# Tuning a nanobody against a phosphopantetheine-binding protein

The starting design is a 122-residue nanobody modelled against a largely helical face of a phosphopantetheine-binding protein from Candidatus Rokubacteria bacterium.

Target: MNDVSREVYRIVGETLRVPPGELRPDLPIRAIPNAESIKMLTVILKVEKQFDVEIPDEATFGIETVGQFDELVQMLAAERAAANAR

Starting binder: QVQLVESGGGSVQPGGSLRLSCVVSGYTSSHYVVGWFRQVPGKGLEWVSGIITRSGNKYYADSVKGRFTISQDNAKNTVYLQMNSLKPEDTAMYYCAALVLSDDTDEDKEYWGKGTQVTVSS

Predicted structure:
């Protein structure tokens, strides 16, 4: 697990209070009780701040699991890092 | 101290429009989320819409997407919810809430307004 993924899972688990052992890549976001609240927007805010990225509403369409959210963030963070290295 | 005050509620006929306002005061951090929630007496809170105030990114519940628009005026520290094509099912007490990131702790702090009533009936 790379550093980006480690931070994404930490943010999700801490912000949405996902029990230890349940925080797996195949965990459906809709199965997380706090994801239907302001706490999910807080996850997005924390990720955007941590990685200096923007996660638009349309980018989350089709995201069903925590692992898919992690992949989206990894992609955005890699694009940001490539732009900064230029 | 952070305070949120909602306004703009009222009674309208089906198909009508209302604009709710949420004025946020006492805030000193640049990192917060404002959300709109609604509640019918005897039922749980339903999230309606949210905005990340720094980026302006907007989010909607499926039940209101296409009919409601969230926006902000940072000069007035105000978040708006424009509600169009209102239905009787939209009748509820509407609350705004803010979640503010702490710069020096792990804790997020939630602040809630007192609510504004929206009634859609013929």
């Amino acid at each position: 697990m790379n550093d980006v993924s480690r931070e994404v899972y930490r943010i999700v688990g801490e912000t949405l209070r996902v029990p230890p052992g349940e925080l797996r890549p195949d965990l459906p976001i809709r199965a997380i009780p706090n994801a239907e609240s302001i706490k999910m927007l807080t996850v997005i805010l924390k990720v955007e701040k941590q990685f200096d990225v923007e996660i638009p509403d349309e980018a989350t369409f089709g995201i069903e699991t925590v692992g898919q959210f992690d992949e989206l963030v990894q992609m955005l963070a890699a694009e940001r890092a490539a732009a900064n290295a230029r | 101290q952070v305070q949120l005050v909602e306004s703009g509620g009222g009674s309208v006929q089906p198909g009508g429009s209302l604009r709710l306002s949420c004025v946020v005061s006492g805030y000193t951090s640049s990192h917060y989320v404002v959300g709109w929630f609604r509640q019918v007496p005897g039922k749980g809170l339903e999230w309606v819409s949210g905005i990340i105030t720094r980026s302006g990114n907007k989010y909607y519940a499926d039940s209101v997407k296409g009919r409601f628009t969230i926006s902000q005026d940072n000069a007035k520290n105000t978040v708006y919810l424009q509600m169009n094509s209102l239905k009787p099912e939209d009748t509820a007490m509407y609350y705004c809430a803010a979640l503010v990131l702490s710069d020096d702790t792990d804790e997020d702090k939630e602040y809630w307004g007192k609510g504004t009533q929206v009634t859609v009936s013929s």

Numbering is sequential along each chain, not by an antibody scheme. The binder's Val33, Phe37, Trp47, Ile52, Tyr59, Leu99 and Leu101 cover a mostly hydrophobic strip formed by target Ile38, Leu41, Thr42, Ile44 and Leu45. Alongside, binder Asp108 and Glu110 form salt bridges with target Lys46 and Lys39, respectively.

Every structure here, and every verdict on whether a change strengthens, weakens or preserves binding, is computed rather than measured. Each candidate is built on the incumbent, the best design so far.

## Methionine in place of Asn57, tryptophan in place of Asp108

Binder Asn57 hydrogen-bonds to the backbone of target Ile55, and binder Asp108 pairs with target Lys46. Once both changes are introduced, predicted binding is about the same, so the starting design stays.

The pose shifts, with methionine against target Ile44, Ile55, Asp57 and Thr60, and tryptophan against target Thr42, Leu45 and Lys46. The new packing may simply offset the lost polar bonds.

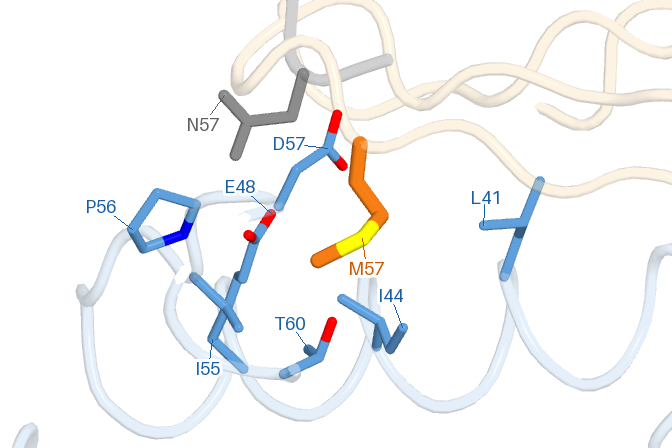
Methionine (orange) in place of Asn57 (gray), with target residues including Ile44, Ile55 and Asp57 in blue. These views use one predicted model apiece and draw its polar contacts as dashes; only those that persist from model to model count as bonds in the text.

## Tyrosine in place of His31

This CDR1 histidine rests against target Lys49. The variant is predicted to be better able to bind, and it becomes the incumbent.

Tyrosine keeps that contact and also reaches target Leu45, so the larger ring probably extends coverage of the hydrophobic strip. Binder Asp106 also gains a backbone hydrogen bond with target Lys46.

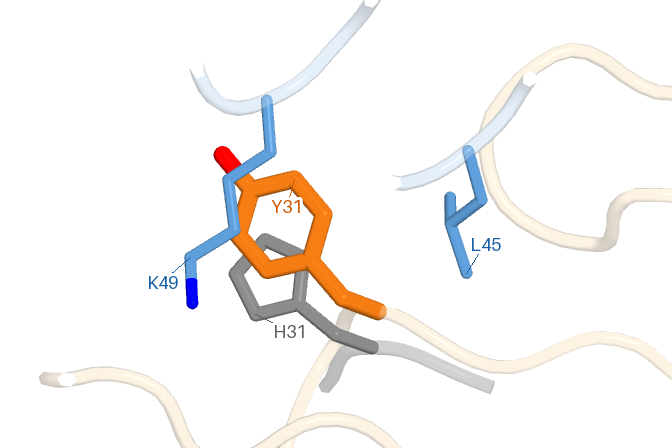
Tyrosine in place of His31, beside target Leu45 and Lys49.

## Tryptophan in place of Gly50

The CDR2 glycine only grazes target Leu41. With tryptophan, predicted engagement fades, and the change is dropped.

No reliable pose emerges. Possibly an indole cannot fit where glycine lets the helix approach closely.

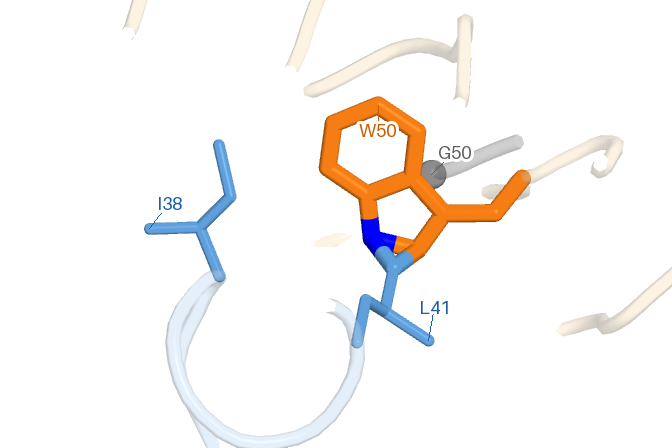
Tryptophan in place of Gly50, with target Ile38 and Leu41.

## Tyrosine in place of Ile52, glutamate in place of Asp103

The isoleucine contacts target Ile44, and the aspartate makes a backbone hydrogen bond with target Lys49. With both replaced, the binder is predicted to become much weaker, and the incumbent stands.

The complex cannot be placed with confidence. Crowding by the tyrosine is plausible, but this candidate cannot separate the changes.

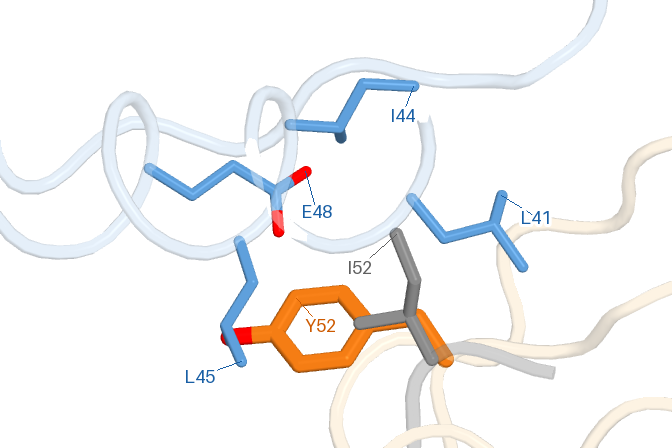
Tyrosine in place of Ile52, with target Leu41, Ile44, Leu45 and Glu48.

## Tyrosine in place of Gly50, phenylalanine in place of Tyr59

Binder Gly50 skims target Leu41, while binder Tyr59 lies against target Leu41, Ile44 and Asp57. The pair is expected to leave the binder less able to bind, and is discarded.

There is no dependable pose to inspect. The result fits a lack of room at binder position 50, though losing the hydroxyl at 59 could contribute.

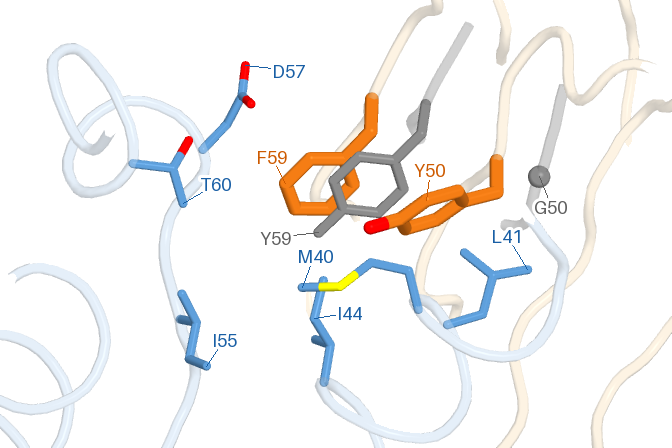
Phenylalanine in place of Tyr59 and tyrosine in place of Gly50, with target Leu41, Ile44 and Asp57.

## Leucine in place of Asn57, glutamate in place of Asp103

The asparagine bonds to the backbone of target Ile55 and touches target Asp57; the aspartate has its backbone bond with target Lys49. Modelled engagement intensifies greatly, and both changes carry forward.

Leucine settles against target Ile44 and Ile55, binder Ile52 gains target Leu41 and Leu45, and glutamate hardly reaches target Lys49. A fuller hydrophobic cluster probably outweighs packing lost by binder Tyr59 and Leu99, although neither change is isolated. Since glutamate is tolerated here, the tyrosine at binder position 52 looks like the cause of the earlier loss.

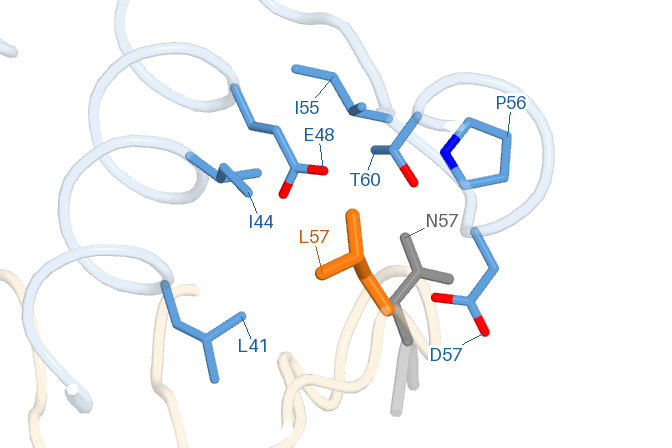
Leucine in place of Asn57, near target Ile44, Ile55 and Asp57.

## Threonine in place of Tyr32, glycine in place of Ser102

The tyrosine brushes target Leu45, and the serine makes a backbone hydrogen bond with target Lys49. Once these changes are in, the binder is predicted to be tighter, giving a new incumbent.

Both positions keep their contacts. Elsewhere, binder Arg54 gains a salt bridge with target Glu48 and a hydrogen bond to the backbone of target Val53, while some other polar contacts disappear. The loops may settle differently, but local contacts do not explain the gain.

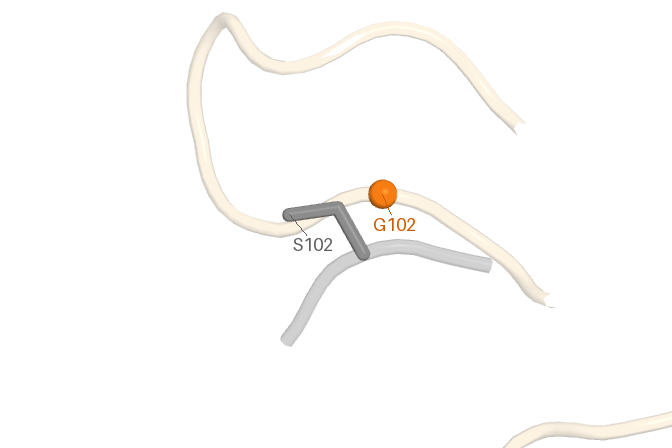
Glycine in place of Ser102, with no target residue near enough to draw.

## Leucine in place of Ile52

The isoleucine now sits against target Leu41, Ile44 and Leu45. Its isomer is predicted to leave the binder far less able to bind, so isoleucine stays.

Leucine touches the same residues, but binder Leu57 loses target Ile55, and binder Lys58 loses its salt bridge and backbone bond with target Asp57. Moving the side-chain branch apparently disturbs the rest of CDR2.

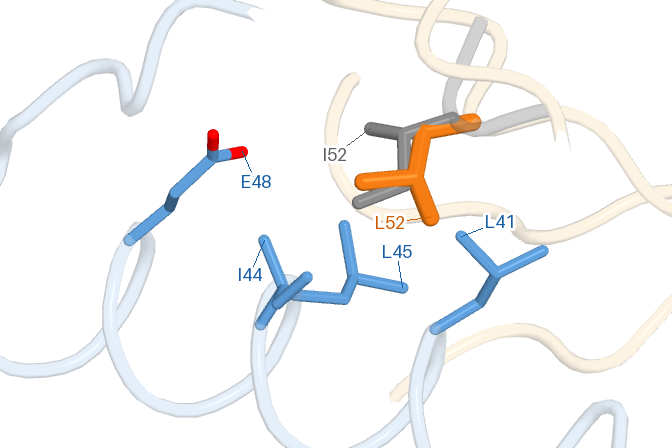
Leucine in place of Ile52, among target Leu41, Ile44 and Leu45.

## Leucine in place of Ile52, threonine in place of Lys109

The isoleucine occupies that same hydrophobic patch, while the CDR3 lysine has no stable target contact. Predicted engagement fades sharply, and neither change is kept.

Threonine finds no steady partner either, and the same CDR2 contacts vanish. The leucine alone seems enough to account for this.

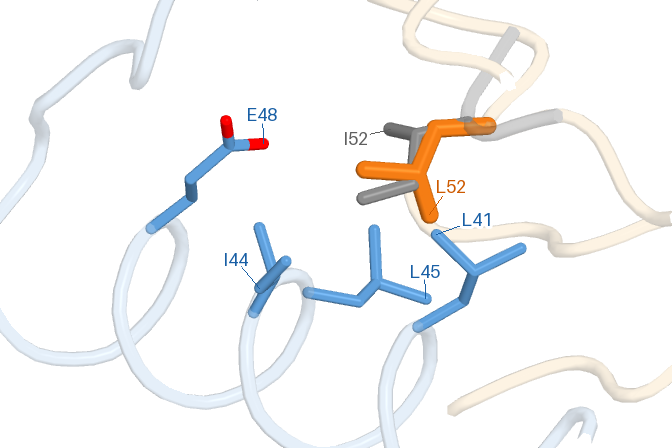
Leucine in place of Ile52, with target Leu41, Ile44, Leu45 and Glu48.

## Tyrosine in place of Ile51, serine in place of Lys58

The isoleucine scarcely meets target Leu41, whereas the lysine holds target Asp57 by a salt bridge and a backbone hydrogen bond. With these changes the binder is computed to become weaker, and the incumbent remains.

Tyrosine stays marginal, and serine only brushes target Asp57. The lost bonds are a likely cause, though tyrosine could also strain the loop.

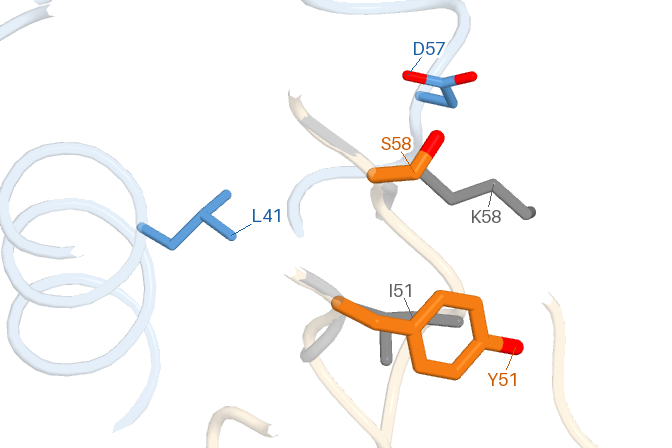
Serine in place of Lys58 and tyrosine in place of Ile51, with target Leu41 and Asp57.

## Valine in place of Ile52, phenylalanine in place of Arg54

The isoleucine contacts target Leu41, Ile44 and Leu45; the arginine bonds to target Glu48 and Val53. This variant is expected to be much less able to bind, and is set aside.

Valine falls short of target Leu45, and phenylalanine leans on target Glu54 without replacing arginine's polar bonds. Binder Asp108 also loses its salt bridge. Either change could be costly.

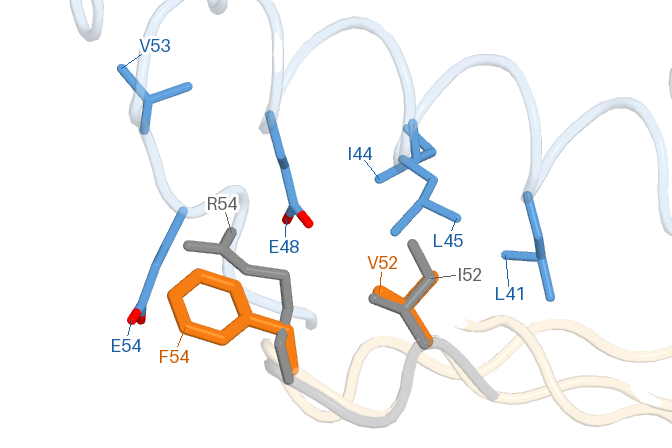
Valine in place of Ile52 and phenylalanine in place of Arg54, with target Leu45, Glu48, Val53 and Glu54.

## Serine in place of Tyr59

In this incumbent, the tyrosine touches target Met40 and Leu41 and hydrogen-bonds to the backbone of target Ala35. Computed engagement remains about steady, and the incumbent is retained.

Serine keeps only target Leu41, and binder Lys58 loses its salt bridge. Neither the ring nor that bridge appears essential, so the bridge alone may not explain the earlier loss with serine at binder position 58.

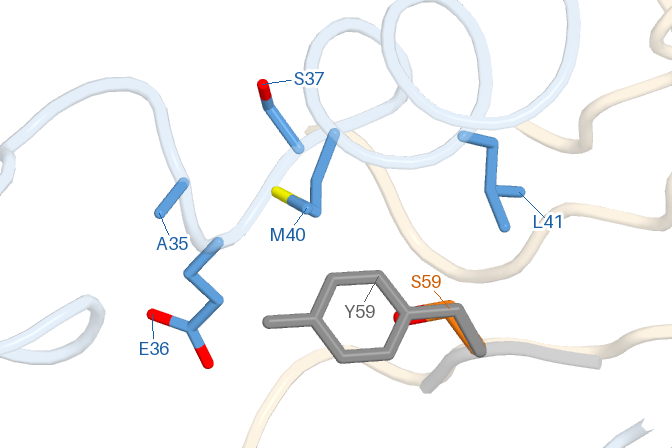
Serine in place of Tyr59, near target Ala35, Met40 and Leu41.

## Tryptophan in place of Ile52, glutamine in place of Lys58

The isoleucine sits on the hydrophobic strip, and the lysine bonds to target Asp57. Once both are replaced, the binder is predicted to be far weaker, and the candidate is dropped.

No trustworthy pose results. An oversized ring would fit the sensitivity of binder position 52, but glutamine's share is unknown.

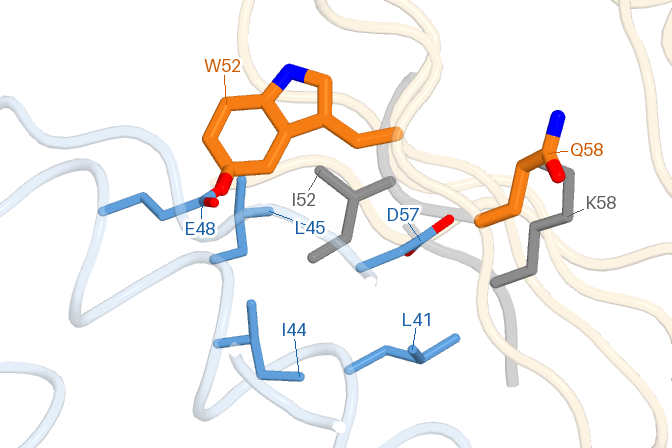
Tryptophan in place of Ile52 and glutamine in place of Lys58, with target Leu41, Ile44, Leu45 and Asp57.

## Valine in place of Thr32

The threonine makes only glancing contact with target Leu45. Valine is expected to leave the binder about as able to bind, so threonine stays.

Valine is equally peripheral, suggesting that the hydroxyl matters little here.

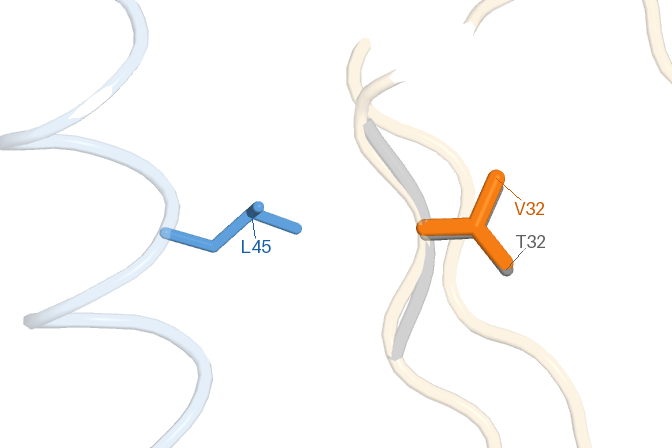
Valine in place of Thr32, with target Leu45.

## Glutamine in place of Gly35, tyrosine in place of Leu99

The glycine grazes target Ile38, and the leucine rests on target Thr42. Predicted engagement holds roughly steady, and neither change is adopted.

Glutamine now lies against target Ile38, and tyrosine spans target Thr42 and Leu45. However, binder Val33 loses target Ile38 and binder Tyr31 loses target Leu45, so the larger side chains may mostly take over their neighbours' work.

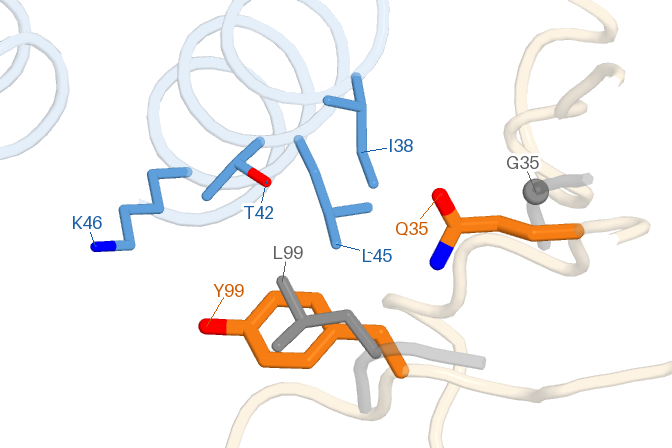
Tyrosine in place of Leu99 and glutamine in place of Gly35, with target Ile38, Thr42 and Leu45.

## Lysine in place of Gly50

The glycine still just skims target Leu41. With lysine introduced, the binder is modelled as much weaker, and glycine stays.

The pose is uncertain. As with the aromatic replacements, bulk is a likely problem, perhaps compounded by charge beside a hydrophobic surface.

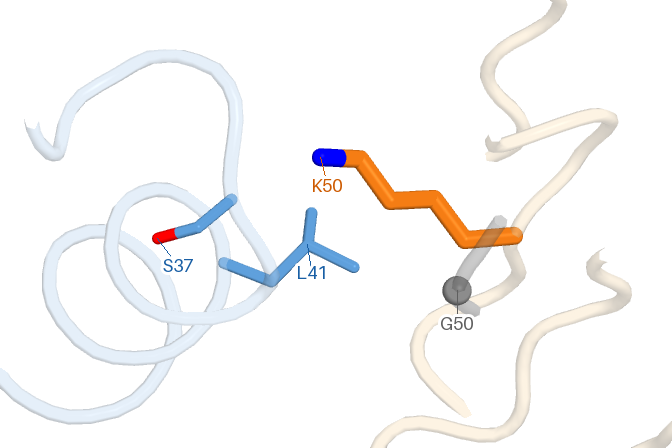
Lysine in place of Gly50, with target Ser37 and Leu41.

## Alanine in place of Leu99, tyrosine in place of Leu101

Binder Leu99 contacts target Thr42, and binder Leu101 covers target Leu45, Lys46 and Lys49. The variant is predicted to be far less able to bind, and both leucines remain.

Alanine makes no lasting contact, tyrosine trades target Lys49 for Thr42, and binder Asp108 loses its bridge to target Lys46. The pair probably spoils the fit of CDR3 along the helix.

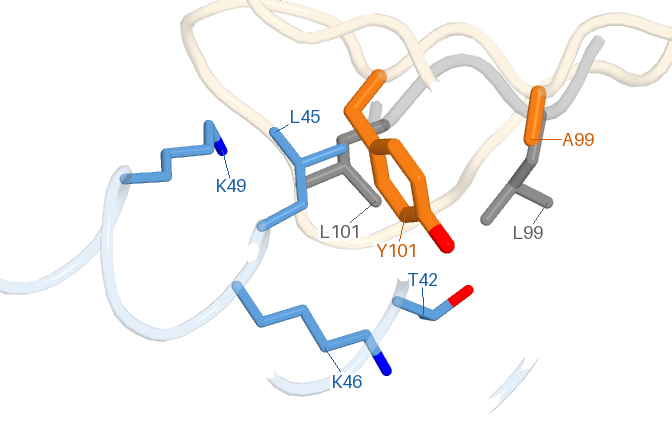
Tyrosine in place of Leu101 and alanine in place of Leu99, with target Thr42, Leu45, Lys46 and Lys49.

## Arginine in place of Val33

This CDR1 valine nestles among target Ile38, Leu41 and Leu45. Modelled engagement falls steeply, and the incumbent holds.

No convincing pose is found. A long, charged side chain presumably suits this hydrophobic centre poorly.

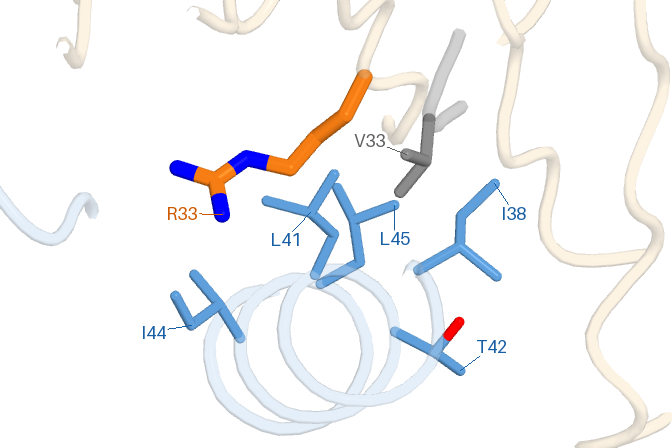
Arginine in place of Val33, with target Ile38, Leu41 and Leu45.

## The best design and what this target wants

The last incumbent is the best overall, predicted to bind far better than the start through a confidently modelled interface. It carries tyrosine in place of His31, threonine in place of Tyr32, leucine in place of Asn57, glycine in place of Ser102 and glutamate in place of Asp103.

Final binder: QVQLVESGGGSVQPGGSLRLSCVVSGYTSSYTVVGWFRQVPGKGLEWVSGIITRSGLKYYADSVKGRFTISQDNAKNTVYLQMNSLKPEDTAMYYCAALVLGEDTDEDKEYWGKGTQVTVSS

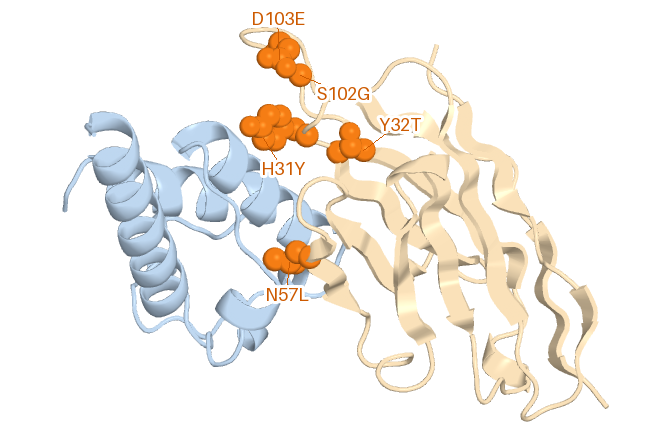
The final complex, with the target pale blue, the binder pale orange and the changed side chains as orange spheres.

The predictions favor closely fitted hydrophobic coverage of the target helix from Ile38 to Leu45. On the binder, that means compact Val33 and Ile52 at the centre, aromatic Phe37 and Trp47 at one end, and Tyr31, Leu99 and Leu101 along the helix. Binder Leu57 extends the patch toward target Ile55.

Around that core, the favored design pairs binder Arg54, Lys58 and Asp108 with target Glu48, Asp57 and Lys46, respectively, though no single salt bridge is shown to be indispensable. Binder position 32 tolerates valine, and 59 tolerates serine.

The predictions argue against bulk at binder Gly50, arginine at Val33, and shrinking Leu99 while enlarging Leu101. Above all, they favor keeping binder Ile52: every candidate that replaces it, even with leucine, is predicted to bind far worse.